The target was a death-on-curing family protein from Cyanobacteriota. The site considered here was largely helical, bordered by loops and short strands, and offered a mixture of charged, polar and hydrophobic side chains.

Target sequence: MSIHWLSMRLVIAIHQEQISEHGGADGLRDKGLLESALIRPQNQYYYHKITNISSLASTYTFSIVKNHPFIDGNKRTGFISGVTFLMLNGSHFTASEVEVVHIIQTLASGRITEEELQQWFVKKSKQMNN

The binder was an antibody Fv, with this starting sequence: VH: QVQLVQSGAEVKKPGSSVKVSCKASGYTFSASTIHWVRQAPGQGLEWMGEIWIRLGLKDYNQRFKGRVTITADESTSTAYMELSSLRSEDTAVYYCARVVYVGDKYTAIWGQGTLVTVSS VL: DIVMTQTPLSLSVTPGQPASISCRSSQSLLRNIDYYSLHWYLQKPGQSPQLLIYEASNRASGVPDRFSGSGSGTDFTLKISRVEAEDVGVYYCMQDYDDPYTFGQGTKLEIK

Structure prediction before any mutation:
């Protein structure tokens, strides 16, 4: 099984779309922090033997929000990056918009552990039939 | 090690309420949900609901529609399930269970159960 | 609600012989590639349920290797390669794919 990882270019494009749609200041605050966030799911896979696609997706979301690499839109970019990773690897996300807003706001306030976010991603992702 | 210790057996009259406690003891209170499951005498297991303690998310089995309230107190590592408007068919053993992922490992730890008897 | 149907509902097994329990769900439990929201529990007499198998095929910590789980989609199987006296109890499959979470009816395993 080959895993389709997110590229730097793709995540920057996701961020630009989120700023365009929802507002906020454009811009990358720290490229190194973004690079660190994007390599972390691959490190989990290769060095820590984490193979669950939903767990790896949650690592994208957690690391982008935690590392705060953009001026604005880190929450939305982090979430959409995680969901995009799921979709590239054959799954989709099923939580309602209201639930997503609640969880992502709670994550940004620092009250969600990585393990709690992981469990939520696992519960809210399902295999696409196609 | 993590253990779940539940409150003692209760005898209740129809129409009253019961509140069962579930205290986690031990070191780690990592990412987890607390589930409540009941088992009527000689019957199978019935899921009642869950609480994601830190996230504040709760889900209930619609079969209990408004009669079940699940809460938690992080400071004491204790979850609670309250069942109101008790009926004789609510006589059961009530279990709490802690579910957590550590990496890809799924872990489930159950309390000892609390017998609730509803009789007139 | 997802209906979980176990067969058989009762087993009587000679010690040392294999046992097999089937669980069928009313819809697919596939969450993502090879990840099924299907778990197996054993409730020994007078005890709380204990986890045996998680996500269809993974043995929980401390579970002997004579227990194995398999299956996909809607059809799942728990196997015991050699039944021992301590295996007596009621076996339940359980899904946590969608609310409400549901259990099978249980399969009572007894020693002949």
């Amino acid at each position: 099984m080959s895993i389709h990882w997110l590229s730097m270019r793709l995540v920057i494009a996701i961020h630009q779309e989120q700023i365009s749609e929802h507002g906020g200041a454009d811009g990358l605050r720290d490229k190194g922090l973004l690079e660190s966030a994007l390599i972390r799911p691959q490190n989990q896979y290769y060095y820590h033997k984490i193979t669950n696609i939903s767990s790896l997706a949650s690592t994208y979301t957690f690391s982008i929000v935690k590392n705060h690499p953009f001026i604005d839109g880190n929450k939305r970019t982090g979430f959409i990056s995680g969901v995009t990773f799921l979709m590239l690897n054959g799954s989709h996300f099923t939580a309602s918009e209201v639930e997503v807003v609640h969880i992502i706001q709670t994550l940004a306030s620092g009250r969600i552990t990585e393990e709690e976010l992981q469990q939520w991603f696992v519960k809210k992702s399902k295999q696409m039939n196609n | 090690q993590v253990q779940l210790v539940q409150s003692g057996a209760e005898v209740k009259k129809p129409g009253s309420s019961v509140k069962v406690s579930c205290k986690a003891s031990g070191y780690t209170f990592s990412a987890s949900t607390i589930h409540w499951v009941r088992q009527a005498p000689g019957q199978g297991l019935e899921w009642m609901g869950e609480i994601w303690i830190r996230l504040g998310l709760k889900d209930y089995n619609q079969r209990f529609k408004g009669r079940v309230t699940i809460t938690a107190d992080e400071s004491t590592s204790t979850a609670y399930m309250e069942l109101s408007s008790l009926r004789s068919e609510d006589t059961a053993v009530y279990y709490c269970a802690r579910v957590v992922y550590v990496g890809d490992k799924y872990t489930a730890i159950w309390g000892q159960g609390t017998l609730v008897t509803v009789s007139s | 609600d997802i209906v979980m149907t176990q067969t058989p509902l009762s087993l009587s097994v000679t010690p040392g012989q294999p046992a097999s329990i089937s669980c069928r769900s009313s819809q697919s439990l596939l969450r993502n590639i090879d990840y099924y929201s299907l778990h197996w529990y054993l409730q020994k007499p007078g005890q709380s349920p204990q986890l045996l198998i998680y996500e269809a095929s993974n043995r929980a910590s401390g579970v002997p290797d004579r227990f194995s789980g398999s299956g996909s989609g809607t059809d799942f199987t728990l196997k015991i390669s050699r039944v021992e006296a301590e295996d007596v109890g009621v076996y339940y499959c359980m899904q946590d794919y969608d609310d409400p979470y549901t259990f099978g009816q249980g399969t009572k395993l007894e020693i002949k």

All structures and effects were computed rather than measured, each effect by comparing modelled interfaces. Each variant was made from the parent sequence, the best design up to that point, and judged against it. Antibody residues are marked heavy or light, and numbering is sequential along each chain.

## Heavy W52D

Our calculations indicated that heavy W52D disfavored complex formation. The mutation replaced a broad aromatic ring in CDR-H2 with a short carboxylate. Neither design had a reliable pose, so the loss of hydrophobic surface was only a possible cause.

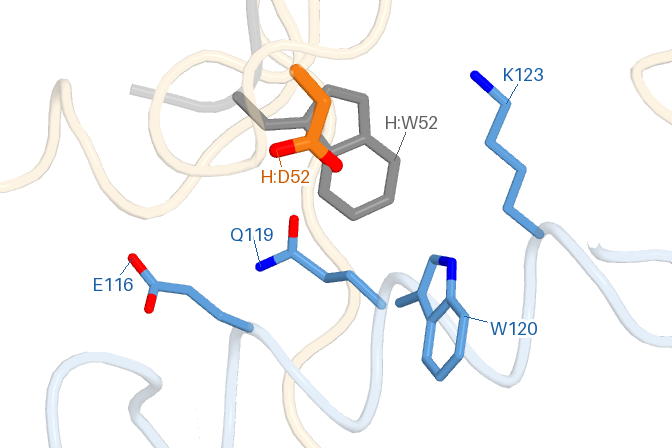
Heavy W52D is shown with the old side chain in gray, the new one in orange, and target E116, Q119, W120 and K123 in blue. In every panel, a dashed line is a polar contact in that particular model; the text goes by what most predictions agree on, which may be fewer bonds.

## Heavy L55F

For heavy L55F, predicted binding was down. This CDR-H2 side chain stayed hydrophobic but became larger and more rigid. The ring may have been harder to accommodate, although neither complex was defined well enough to show it.

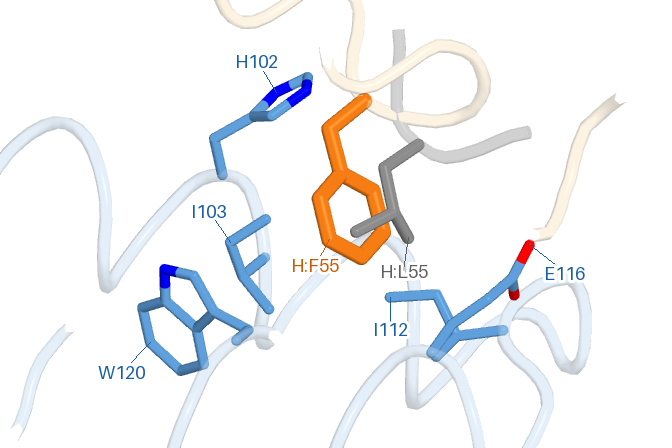
Heavy L55F is shown with target H102, I103, I112 and W120.

## Heavy A31R

The heavy A31R variant was expected to bind about as tightly as the parent sequence. A long, cationic side chain in CDR-H1 left the antibody's placement uncertain, and alanine was retained.

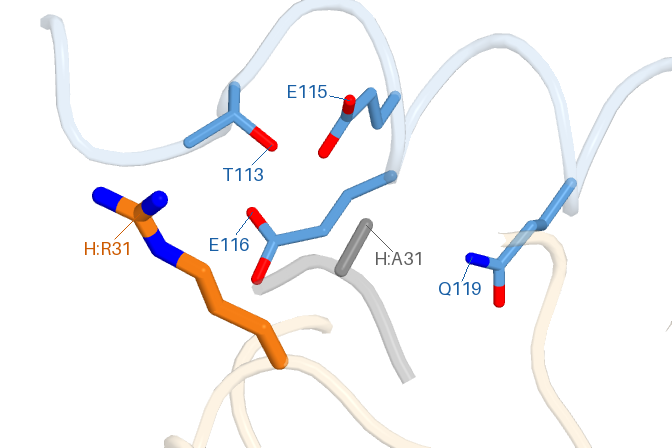
Heavy A31R is shown with target T113, E115, E116 and Q119.

## Light N32L

Light N32L likely disfavored complex formation. Leucine resembles asparagine in size but lacks its hydrogen-bonding amide, which suggested a role for polarity at this CDR-L1 position. No contacts could be assigned with confidence before or after.

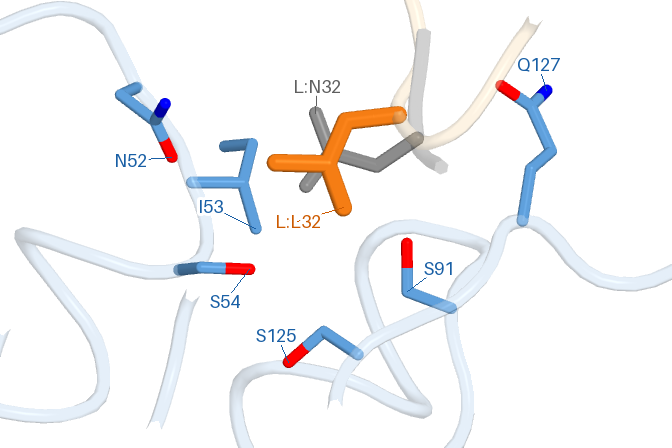
Light N32L is shown with target N52, I53, S54 and Q127.

## Light D98E

Our calculations indicated that light D98E was roughly neutral toward complex formation. The mutation kept a negative charge in CDR-L3 and extended it by a methylene group. The binding mode remained unresolved, and aspartate was kept.

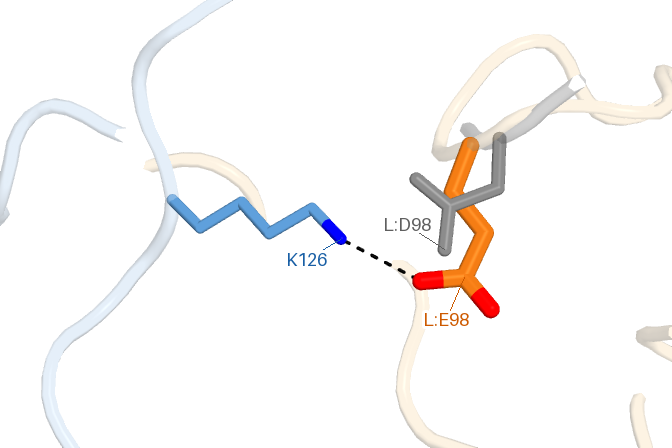
Light D98E is shown with target K126.

## Light R31W

The call for light R31W was a drop in predicted binding. A flexible, charged hydrogen-bond donor in CDR-L1 gave way to a bulky aromatic group. With neither pose trustworthy, the decline could not be traced to a particular contact.

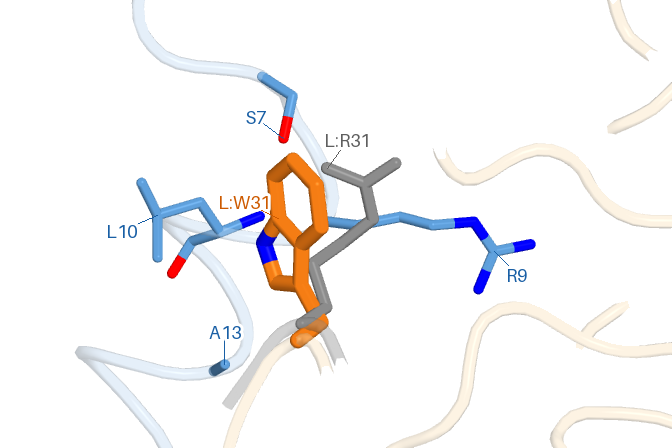
Light R31W is shown with target S7, R9, L10 and A13, the old binder laid onto the new pose.

## Heavy A31G

The heavy A31G variant was expected to bind more tightly than the parent sequence. The model now placed the antibody with confidence, and the backbone of heavy G31 formed a hydrogen bond to target E116.

Because the much larger arginine had been tolerated here, simple crowding was an incomplete explanation. Glycine can adopt backbone conformations that are costly for other residues, and that freedom may have let CDR-H1 settle against the target helix. This variant became the parent sequence.

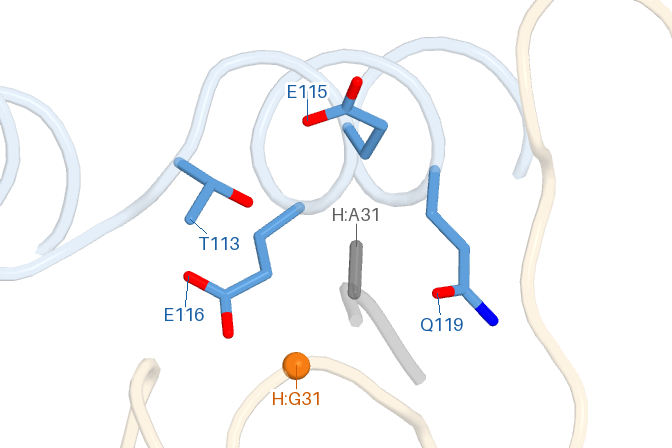
Heavy A31G is shown with target T113, E115, E116 and Q119.

## Light Y97S

Light Y97S was predicted to disfavor complex formation strongly. In the parent sequence, this CDR-L3 tyrosine lay against target K126; with serine, the complex no longer had a well-defined pose. An aromatic ring can cover the hydrocarbon stem of a lysine, and serine was probably too small to substitute.

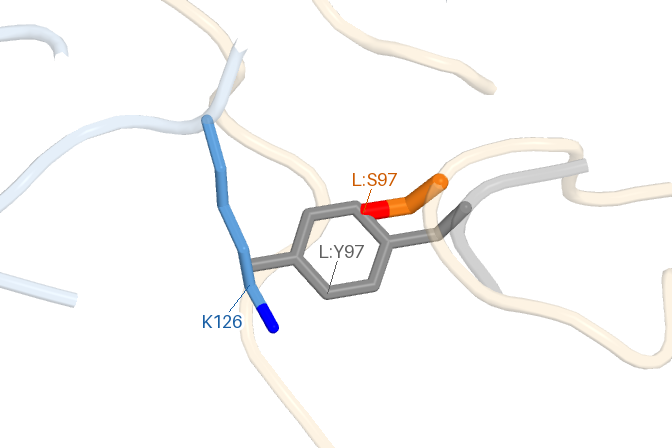
Light Y97S is shown with target K126.

## Heavy L55T

Our calculations indicated that heavy L55T had little effect on complex formation. Like leucine, threonine rested against target I103 and I112 and made a backbone hydrogen bond to H102, so a compact, branched side chain apparently sufficed.

Elsewhere, heavy L57 gained contact with target H102, and salt bridges formed from heavy D59 to target K123 and from heavy E74 to target R111. Heavy R54 lost its bridge to target E116. The exchange brought no net advantage, and leucine stayed.

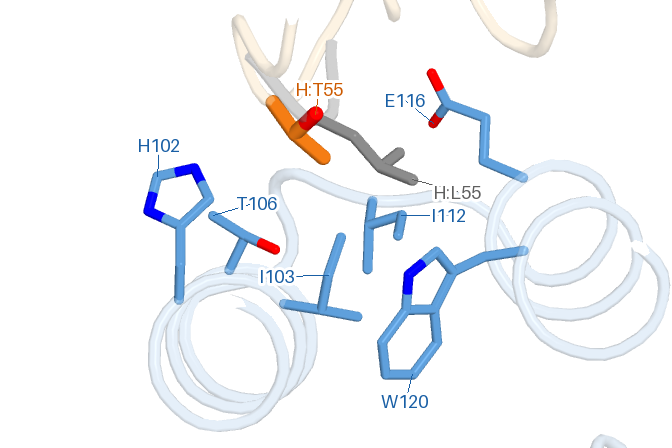
Heavy L55T is shown with target H102, I103, I112 and W120.

## Heavy L55Y

For heavy L55Y, predicted binding was sharply down. Leucine had fitted against target I103 and I112, whereas the tyrosine variant could not be placed reliably. Taken with the phenylalanine and threonine variants, this suggested that the hydrophobic patch accepted modest side chains but had little room for an aromatic ring.

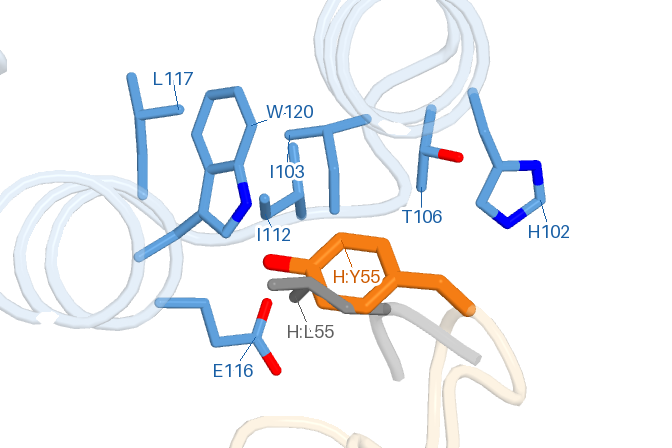
Heavy L55Y is shown with target H102, I103, I112 and W120.

## Heavy D104E

The heavy D104E variant was expected to bind about as well as the parent sequence. Either acid at this CDR-H3 position touched target I50 and hydrogen-bonded to the T51 side chain and the backbone of T51 and N52. Glutamate added packing against target T51 and N52 but gave up the bond to S55. The target loop seemed to accept a carboxylate at either length, and aspartate was retained.

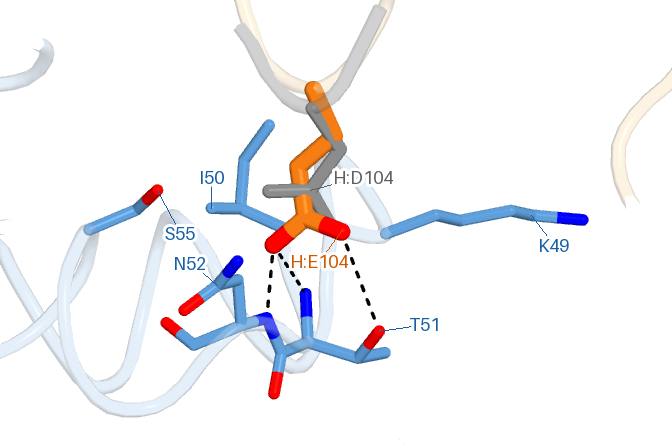
Heavy D104E is shown with target I50, T51, N52 and S55.

## Heavy G103Y

Heavy G103Y likely favored complex formation, and by a large computed margin. Glycine at this CDR-H3 position had offered only a backbone hydrogen bond to target Q118. Tyrosine preserved that bond and laid its side chain against target I50.

Neighboring heavy V102 also came into contact with target E115, while light R31 lost a bond to the backbone of target V122. Covering the hydrophobic isoleucine plausibly accounted for much of the gain. The mutation was carried forward alongside heavy A31G.

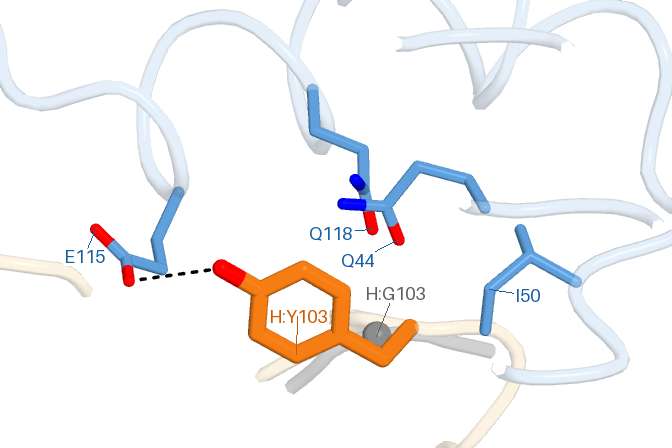
Heavy G103Y is shown with target Q44, I50, E115 and Q118.

## Light R31E

Our calculations indicated that light R31E disfavored complex formation. Arginine had donated hydrogen bonds to the backbone of target K123 and S125. Glutamate cannot serve as a donor to those carbonyls, and only the main-chain pairing with target Q127 survived.

The salt bridge from light D98 to target K126 also disappeared, as did the bond from heavy D104 to target S55. New packing of heavy Y103 against target E115 and a backbone bond from light Y97 to target K126 evidently did not compensate.

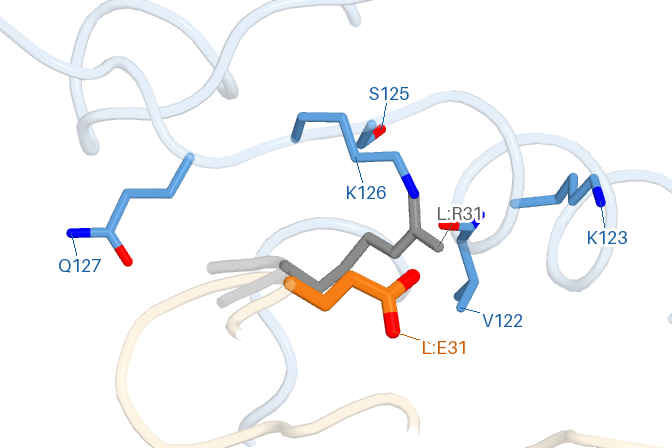
Light R31E is shown with target K123, S125, K126 and Q127.

## Light I33R

The call for light I33R was a rise in predicted binding. Isoleucine at this CDR-L1 position had touched only target M1. Arginine kept that contact, reached target I53, and hydrogen-bonded to N89 and the backbone of S2, while its own backbone bonded to Q127. A long hydrocarbon stem with a polar tip appeared to suit this mixed surface, and the mutation joined the parent sequence.

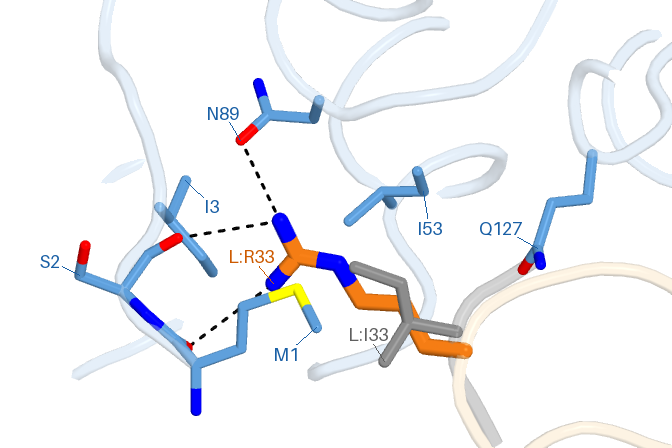
Light I33R is shown with target M1, S2, I53, N89 and Q127.

## Heavy S30G

The heavy S30G variant was expected to bind much like the parent sequence. Serine and glycine alike only grazed target E116 from CDR-H1. Hydrogen bonds from heavy R54 and light Y35 to the target backbone, at R111 and N52 respectively, were lost at little apparent cost. Serine was kept.

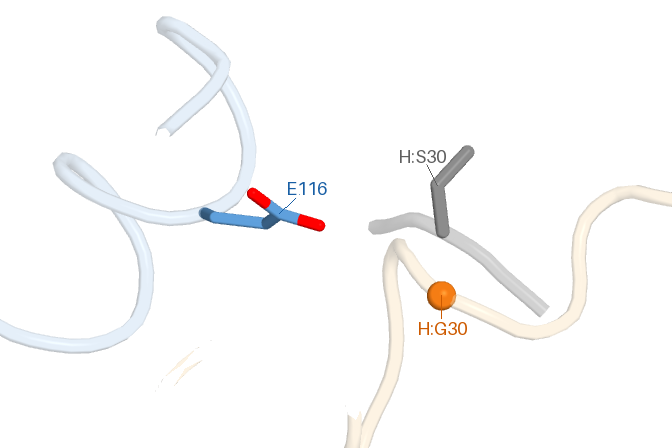
Heavy S30G is shown with target E116.

## Light Y35Q

Light Y35Q likely left complex formation about unchanged. This CDR-L1 tyrosine had lain across target T51 and N52, bonding to the side chain of the former and the backbone of the latter. Glutamine touched and hydrogen-bonded to N52 alone.

Light R31 regained its bond to the backbone of target V122, while bonds from heavy D104 to target S55 and from light N32 to target N52 were lost. The ring seemed dispensable, but glutamine offered no advantage and was not adopted.

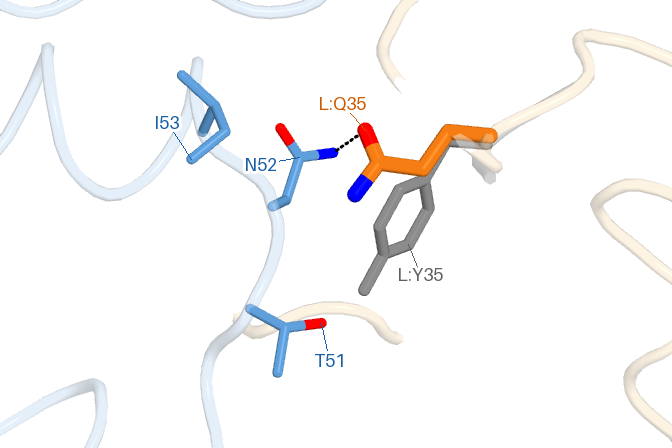
Light Y35Q is shown with target T51, N52 and I53.

## Light Y35K

Our calculations indicated that light Y35K favored complex formation. Lysine kept the hydrogen bond to target T51 and the packing against N52, but not tyrosine's other contacts. Heavy Y103 gained packing against target Q118, and heavy D104 lost its bond to target S55.

These contacts did not clearly explain the gain, and the lysine formed no salt bridge with the target. A slender donor that still reached target T51, as glutamine had not, may have helped the neighboring loops settle. The mutation was kept.

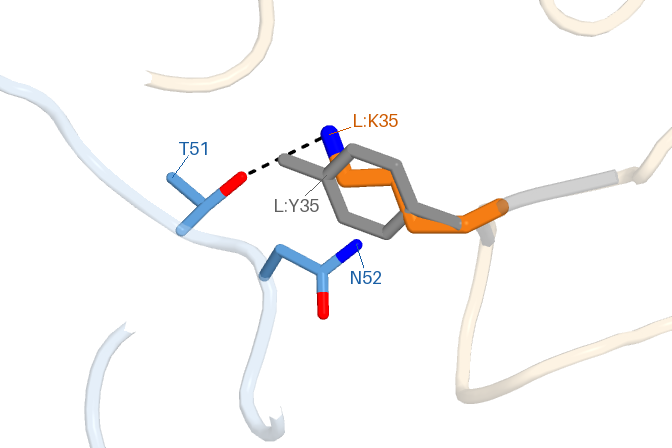
Light Y35K is shown with target T51 and N52.

## The resulting interface

The best design combined heavy A31G/G103Y with light I33R/Y35K. It had a confidently modelled interface and ranked far above the starting design in predicted binding.

Final sequence: VH: QVQLVQSGAEVKKPGSSVKVSCKASGYTFSGSTIHWVRQAPGQGLEWMGEIWIRLGLKDYNQRFKGRVTITADESTSTAYMELSSLRSEDTAVYYCARVVYVYDKYTAIWGQGTLVTVSS VL: DIVMTQTPLSLSVTPGQPASISCRSSQSLLRNRDKYSLHWYLQKPGQSPQLLIYEASNRASGVPDRFSGSGSGTDFTLKISRVEAEDVGVYYCMQDYDDPYTFGQGTKLEIK

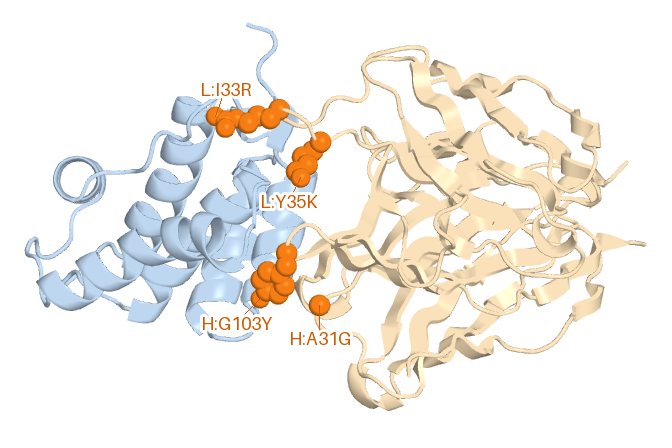
The whole final complex is shown with the target in pale blue, the binder in pale orange, and the side chains that differ from the start as orange spheres.

In the heavy chain, the predictions favored glycine at position 31, with its backbone against target E116, and tyrosine at 103, covering target I50. Either acid served at heavy 104 to engage the target loop at T51 and N52. Heavy 55 called for a modest, branched side chain against target I103 and I112. Heavy W52 lay against target Q119, W120 and K123 in the final model, which offered a reason to keep a large aromatic there.

In the light chain, they favored long hydrogen-bond donors: arginine at 31 for the target backbone at K123 and S125, arginine at 33 for the target's N terminus and N89, and lysine at 35 for target T51. Light N32 supplied an amide to target N52 and S54, while light Y97 and an acid at light 98 met target K126.

The changes to avoid, by the same predictions, were an aromatic ring at heavy 55, a small polar replacement for heavy W52 or light Y97, leucine at light 32, and an acidic or bulky aromatic residue at light 31.